# Mutations in a helical minibinder against an ArsR family regulator

The binder covers a largely helical surface of a DNA-binding ArsR family transcriptional regulator from Actinomycetes, where hydrophobic side chains lie between arginines and acidic residues.

Target sequence: MHVFEVLGDPVRRRILELLADGEQTSGDLTAVIRGEFGISQPAVSQHLRVLRENGFARVHPEGARRLYAVDEQGLREVDEWLEGFRRHAKWQPRTP

Starting binder, 64 residues in two helices: SGKEIAEKYWEIVIGHSKKLKEFLKKAKAGEATEKDEEDAYQNLYDMSEDLSAHLRVIMALASQ

The two are predicted to dock like this:
Amino acid sequence: MHVFEVLGDPVRRRILELLADGEQTSGDLTAVIRGEFGISQPAVSQHLRVLRENGFARVHPEGARRLYAVDEQGLREVDEWLEGFRRHAKWQPRTP
Amino acid sequence: SGKEIAEKYWEIVIGHSKKLKEFLKKAKAGEATEKDEEDAYQNLYDMSEDLSAHLRVIMALASQ
């Protein structure tokens, strides 16, 4: 899935904002997202999977719990890809 | 706040994404002109810059 498509979804953007504030369980994320967007628990789980599979979030075990966090290495790789894209441009549009 | 800055960049990405979707629809129909392609490249370039800035803010917040 393309990075622009992944980040075009308001639910996934909200999840990343929550994770930028700190690591959280999927249960904590689900409770907040269901309350704010009124979507089902399977829908929240699908968003988390998309974020994980596309390099925006990672999960690690802590005892019996699973903690989600921003995937900093994955974000750096995406940023590097974007920089390569800009170097390939046929034209050099002015950017501030 | 870094959260407010992040939200502003997401709004920009959504705006550019709509324009890209319009181009892709034209291209699939065989109706995309050379100008449409140039506009699409400009849009992608702008989106890529905005997204890079946003990802760097997120990484900075997550690493404090």
């Amino acid at each position: 899935m393309h990075v622009f498509e992944v980040l075009g979804d308001p639910v996934r953007r909200r999840i990343l904002e929550l994770l930028a504030d700190g690591e959280q369980t999927s249960g904590d994320l689900t409770a907040v997202i269901r309350g704010e967007f009124g979507i089902s628990q399977p829908a929240v789980s699908q968003h988390l999977r998309v974020l994980r599979e596309n390099g925006f979030a990672r999960v690690h075990p802590e005892g019996a719990r699973r903690l989600y966090a921003v995937d900093e290495q994955g974000l750096r790789e995406v940023d590097e890809w974007l920089e390569g894209f800009r170097r390939h441009a046929k034209w050099q549009p002015r950017t501030p | 706040s870094g959260k407010e800055i992040a939200e502003k960049y997401w709004e920009i990405v959504i705006g550019h994404s709509k324009k890209l979707k319009e181009f892709l629809k034209k291209a699939k129909a065989g109706e995309a002109t050379e100008k449409d392609e140039e506009d699409a490249y400009q849009n992608l370039y702008d989106m890529s810059e905005d997204l890079s800035a946003h990802l760097r803010v997120i990484m900075a917040l997550a690493s404090q």

All structures and effects on binding described here come from computation rather than experiment.

## Q to K at position 42

The mutant with Q to K at position 42 looks like a predicted improvement on the start and becomes the current lead. Both side chains rest against target W91 from helix 2. Binder Y41 gains contact with target K90, while binder L51 leaves target L82. A cation may suit the tryptophan ring, but the contacts do not settle the cause.

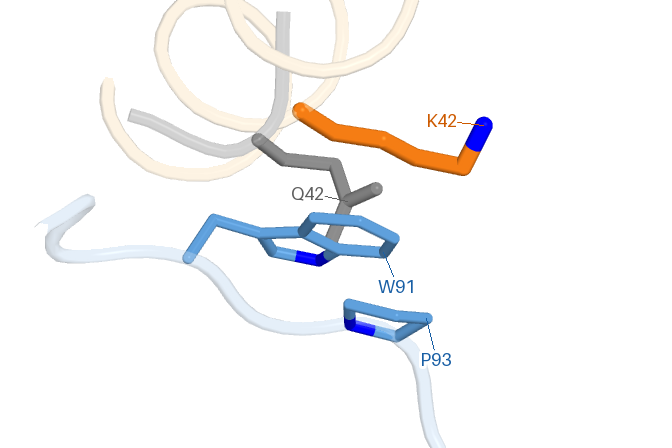
Q to K at position 42 with target W91 and P93, showing the old side chain in gray, the new in orange and target residues in blue. These views use one predicted model apiece and draw its polar contacts as dashes; the text counts only contacts that most of the models share.

## M to H at position 59

The variant with M to H at position 59 is expected to bind far more weakly than the current lead. Methionine lies against target L75 and R76, whereas the histidine mutant cannot be placed reliably on the target. A polar ring probably substitutes poorly for a flexible, nonpolar chain here. M59 stays.

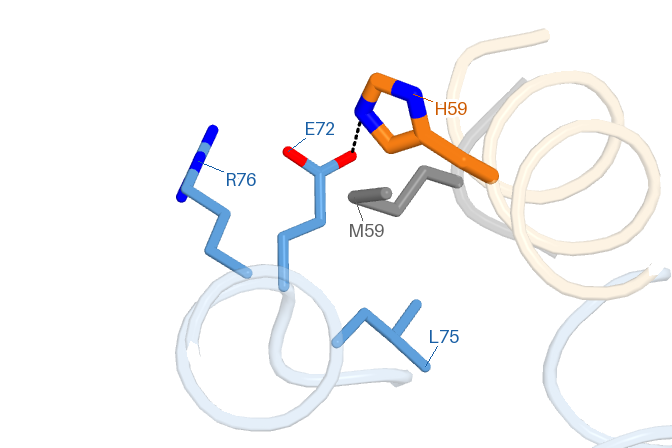
M to H at position 59, with target E72, L75 and R76.

## S to M at position 48

Changing S to M at position 48 is predicted to leave the binder much less able to bind. Serine sits against target F85 and R86, hydrogen bonding to R86 through both backbone and hydroxyl. No dependable complex emerges with methionine, which may be too bulky for this close approach. S48 stays.

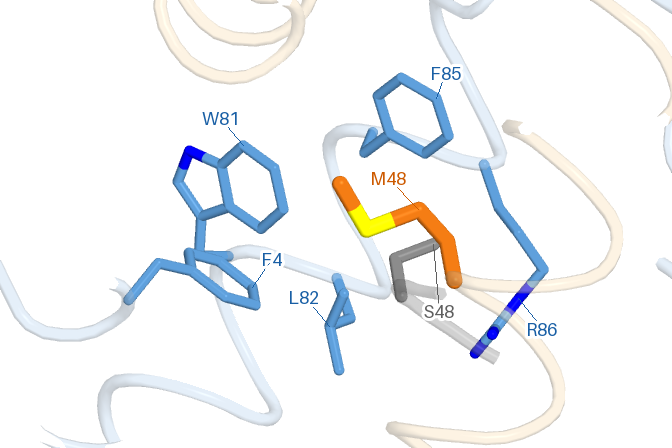
S to M at position 48, with target F4, L82, F85 and R86.

## I to A at position 14 and H to Y at position 54

In the model, I to A at position 14 with H to Y at position 54 looks like an improvement, and both are carried forward. Alanine gives up isoleucine's contact with target R13. Tyrosine reaches target L7 and R13, where histidine had no stable partner. The larger ring plausibly covers this patch better, although neither mutation is tested alone.

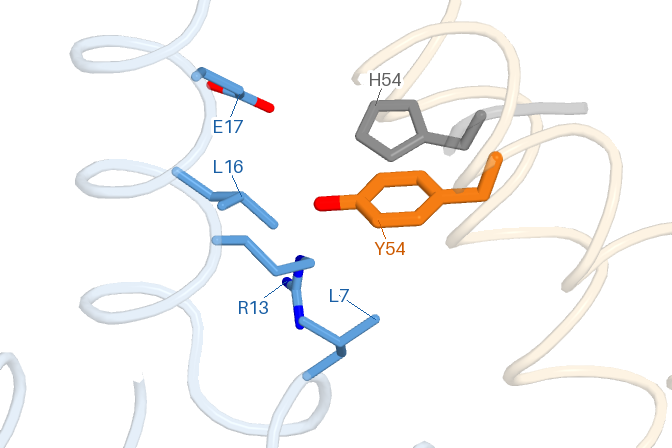
H to Y at position 54, with target L7, R13, L16 and E17.

## W to S at position 10

The variant with W to S at position 10 is expected to bind far more strongly than the current lead and replaces it. Tryptophan spreads over target F4, L7, G8 and R13; serine instead hydrogen bonds to R13 through backbone and hydroxyl. Binder V13 now meets target R13, and binder S17 bonds to the backbone of target G8. Removing bulk appears to let helix 1 settle against the target.

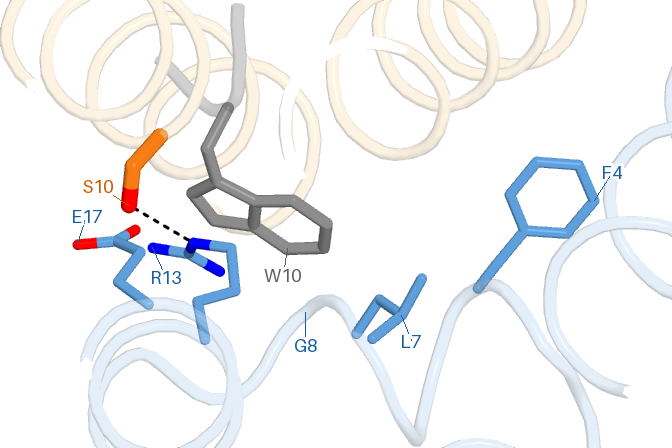
W to S at position 10, with target F4, L7, G8 and R13.

## S to R at position 10 and Y to I at position 45

Combining S to R at position 10 with Y to I at position 45 is predicted to leave the binder far less able to bind, and neither is kept. Arginine forms a salt bridge with target E17 but forfeits both hydrogen bonds to target R13. Isoleucine retains tyrosine's contact with target A89 and loses that with R86. Either loss could contribute.

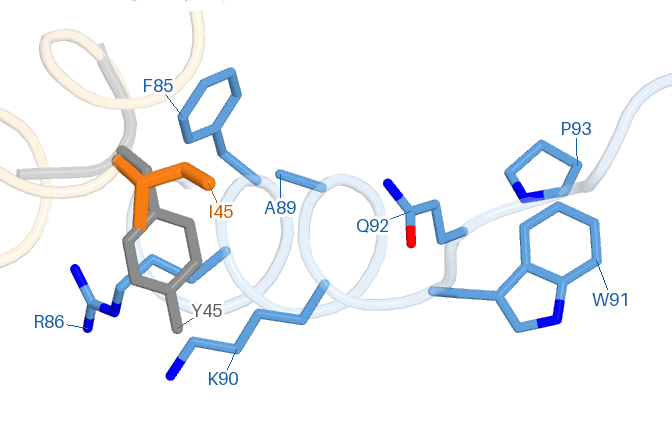
Y to I at position 45, with target F85, R86, A89 and W91.

## Y to E at position 45

The mutant with Y to E at position 45 looks neutral in the prediction and is not retained. Tyrosine leans on target R86 and A89, while glutamate only grazes target F85 and R86. The ring thus seems dispensable, which points to position 10 as the likelier cause of the preceding decline.

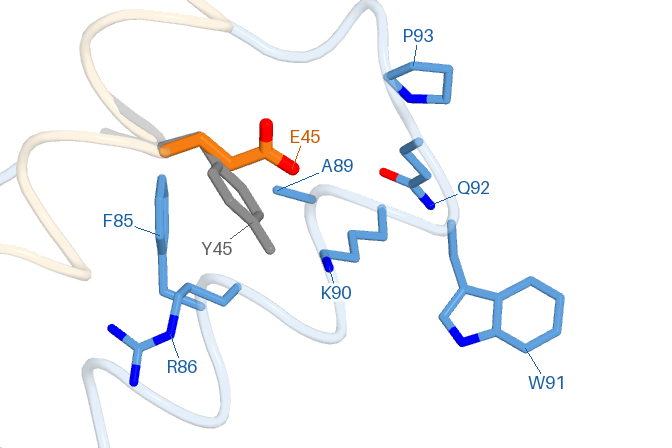
Y to E at position 45, with target F85, R86 and A89.

## H to Y at position 16 and S to R at position 52

With H to Y at position 16 and S to R at position 52, binding is expected to match the current lead, which stands. Neither residue at 16 holds a target contact. Arginine trades serine's hydrogen bonds to target D79 and R86 for a D79 salt bridge and contact with target L82 and E83. Bonds around target R86 also rearrange, so gains and losses may cancel.

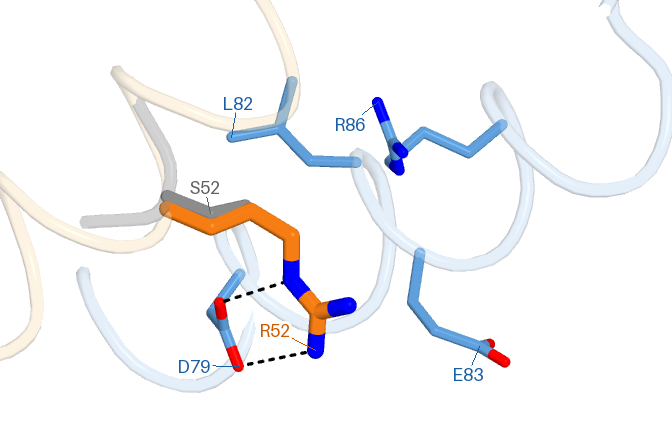
S to R at position 52, with target D79, L82, E83 and R86.

## E to I at position 7 and V to R at position 13

Together, E to I at position 7 and V to R at position 13 are predicted to leave the binder much less able to bind, and both are dropped. Position 7 loses only a glancing contact with target E17. The new arginine bonds to the backbone of target F4 but brings positive charge beside target R13, where valine had rested. Binder S10 loses its backbone bond to target R13, and binder S17 its bond to target G8. Repulsion may unsettle helix 1, though the two mutations are not separated.

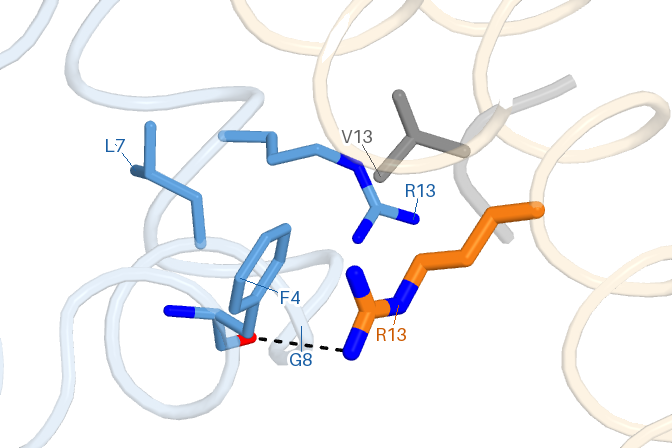
V to R at binder position 13, with target F4, L7, G8 and R13.

## L to W at position 61

As modelled, L to W at position 61 looks like an even trade, and leucine stays. Leucine touches target A20, and tryptophan extends to target E17 and D21 as well. However, the salt bridge from binder K3 to target D21 disappears, perhaps offsetting the wider coverage.

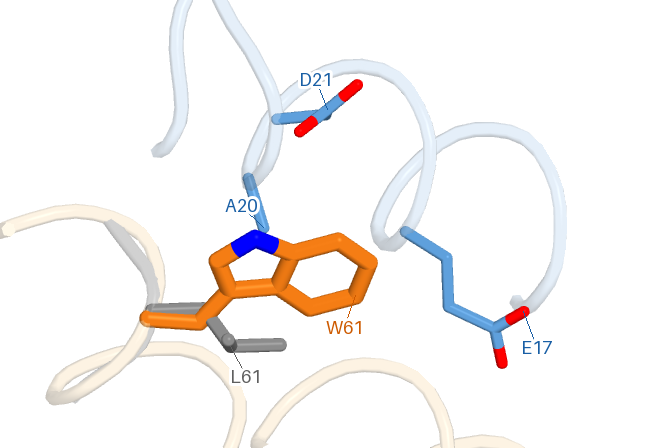
L to W at position 61, with target E17, A20 and D21.

## M to L at position 47 and R to N at position 56

The variant with M to L at position 47 and R to N at position 56 is expected to bind on par with the current lead and is set aside. Leucine preserves the nonpolar contact with target F4. Asparagine replaces salt bridges to target D79 and E83 with a hydrogen bond to D79, but also removes a positive charge near target R86, which may compensate.

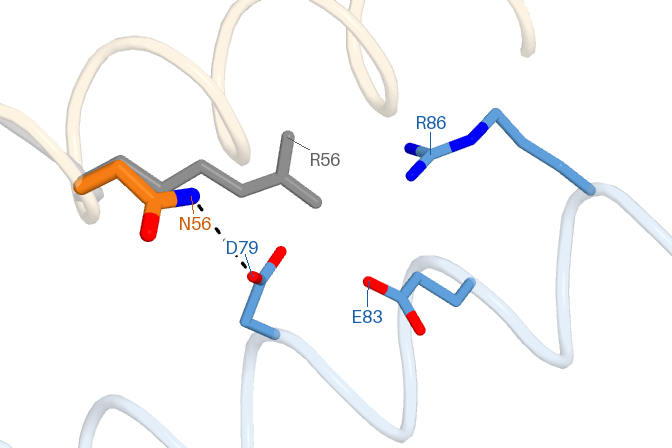
R to N at position 56, with target D79, E83 and R86.

## D to I at position 50

Changing D to I at position 50 is predicted to leave the binder about as able to bind, and the current lead stands. Neither side chain engages the target consistently, so the added hydrophobic surface apparently finds no partner.

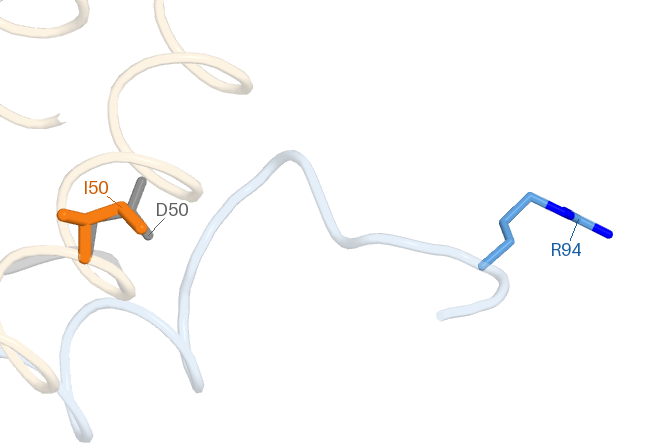
D to I at position 50, with target R94.

## D to L at position 50

The mutant with D to L at position 50 looks unchanged in computed binding and is not kept. Leucine, like aspartate, makes no lasting target contact, suggesting that neither charge nor branching matters much here.

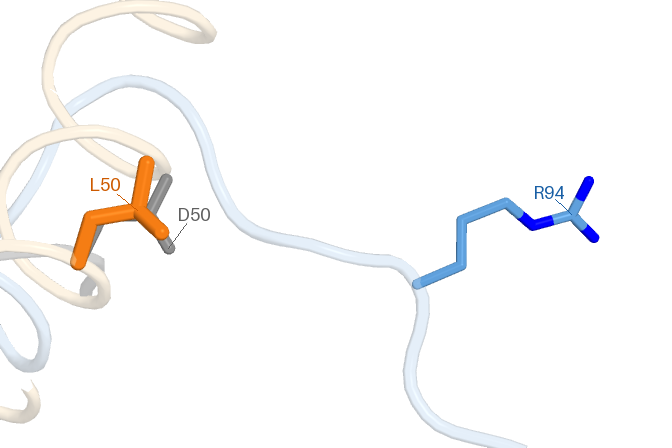
D to L at position 50, with target R94.

## S to V at position 52

The variant with S to V at position 52 is expected to bind comparably to the current lead, so serine stays. Valine exchanges hydrogen bonds to target D79 and R86 for contact with target L82 and E83. Binder S48 also loses its bonds to target R86 without a net penalty, hinting that methionine at 48 suffers more from size than from lost bonding.

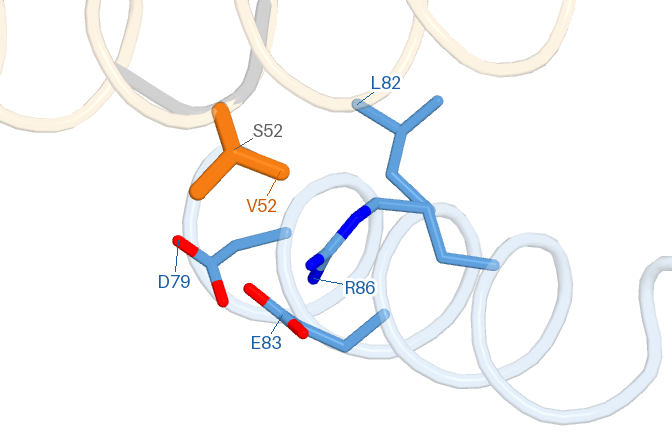
S to V at position 52, with target D79, L82, E83 and R86.

## A to H at position 6 and Y to D at position 45

Pairing A to H at position 6 with Y to D at position 45 is predicted to leave the binder far less able to bind, and neither is kept. Alanine only brushes target E17, whereas histidine bonds to it and contacts target R14. Binder S10 loses both bonds to target R13, and binder K3 its salt bridge to target D21. Aspartate gives up tyrosine's contacts and merely skims target F85 and R86. Since glutamate does so harmlessly, histidine may be displacing helix 1, although aspartate's poor helix propensity could also contribute.

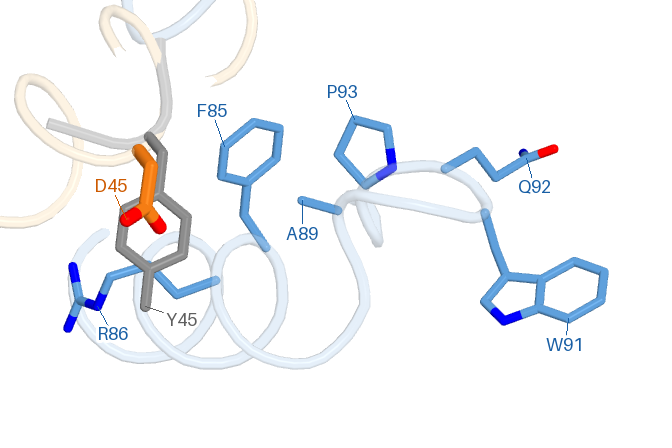
Y to D at position 45, with target F85, R86 and A89.

## L to M at position 44 and R to K at position 56

The mutant with L to M at position 44 and R to K at position 56 looks level with the current lead in the model and is not adopted. Methionine covers target F4 and F85 as leucine does. Lysine loses arginine's salt bridges to target D79 and E83, along with its proximity to target R86, again suggesting little net contribution from position 56.

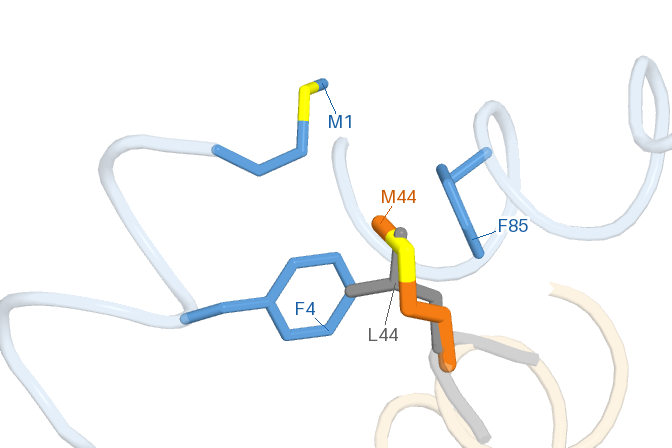
L to M at position 44, with target M1, F4 and F85.

## The final design and the target's preferences

The best design carries Q to K at position 42, I to A at position 14, H to Y at position 54 and W to S at position 10. Its predicted binding is far better than that of the start.

Final sequence: SGKEIAEKYSEIVAGHSKKLKEFLKKAKAGEATEKDEEDAYKNLYDMSEDLSAYLRVIMALASQ

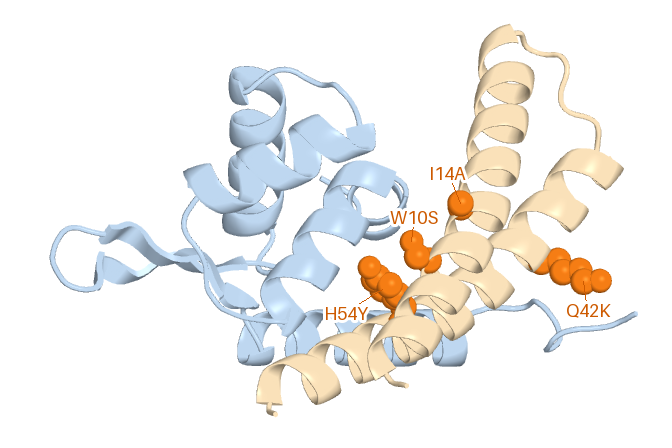
The final complex, with the target pale blue, the binder pale orange and side chains that differ from the start as orange spheres.

The predictions favor a nonpolar face on helix 2. Binder L44, M47 and L51 gather around target F4, while binder L55, I58 and M59 surround target L75. Of these, 51, 55 and 58 are untested, and 44 and 47 appear to accept leucine or methionine. Position 59 prefers methionine to histidine, and position 48 prefers a small serine to methionine. Lysine is favored at 42, as is tyrosine at 54 together with alanine at 14.

On helix 1, the predictions favor a small hydrogen-bonding residue at 10 and, probably, an uncharged one at 13, both facing target R13. Bulk or positive charge near that arginine seems best avoided: every mutant that loses the backbone bond from binder position 10 fares far worse, even when it gains other contacts. Positions 50, 52, 56 and 61 tolerate the mutations tried, and 45 tolerates glutamate, all without predicted benefit.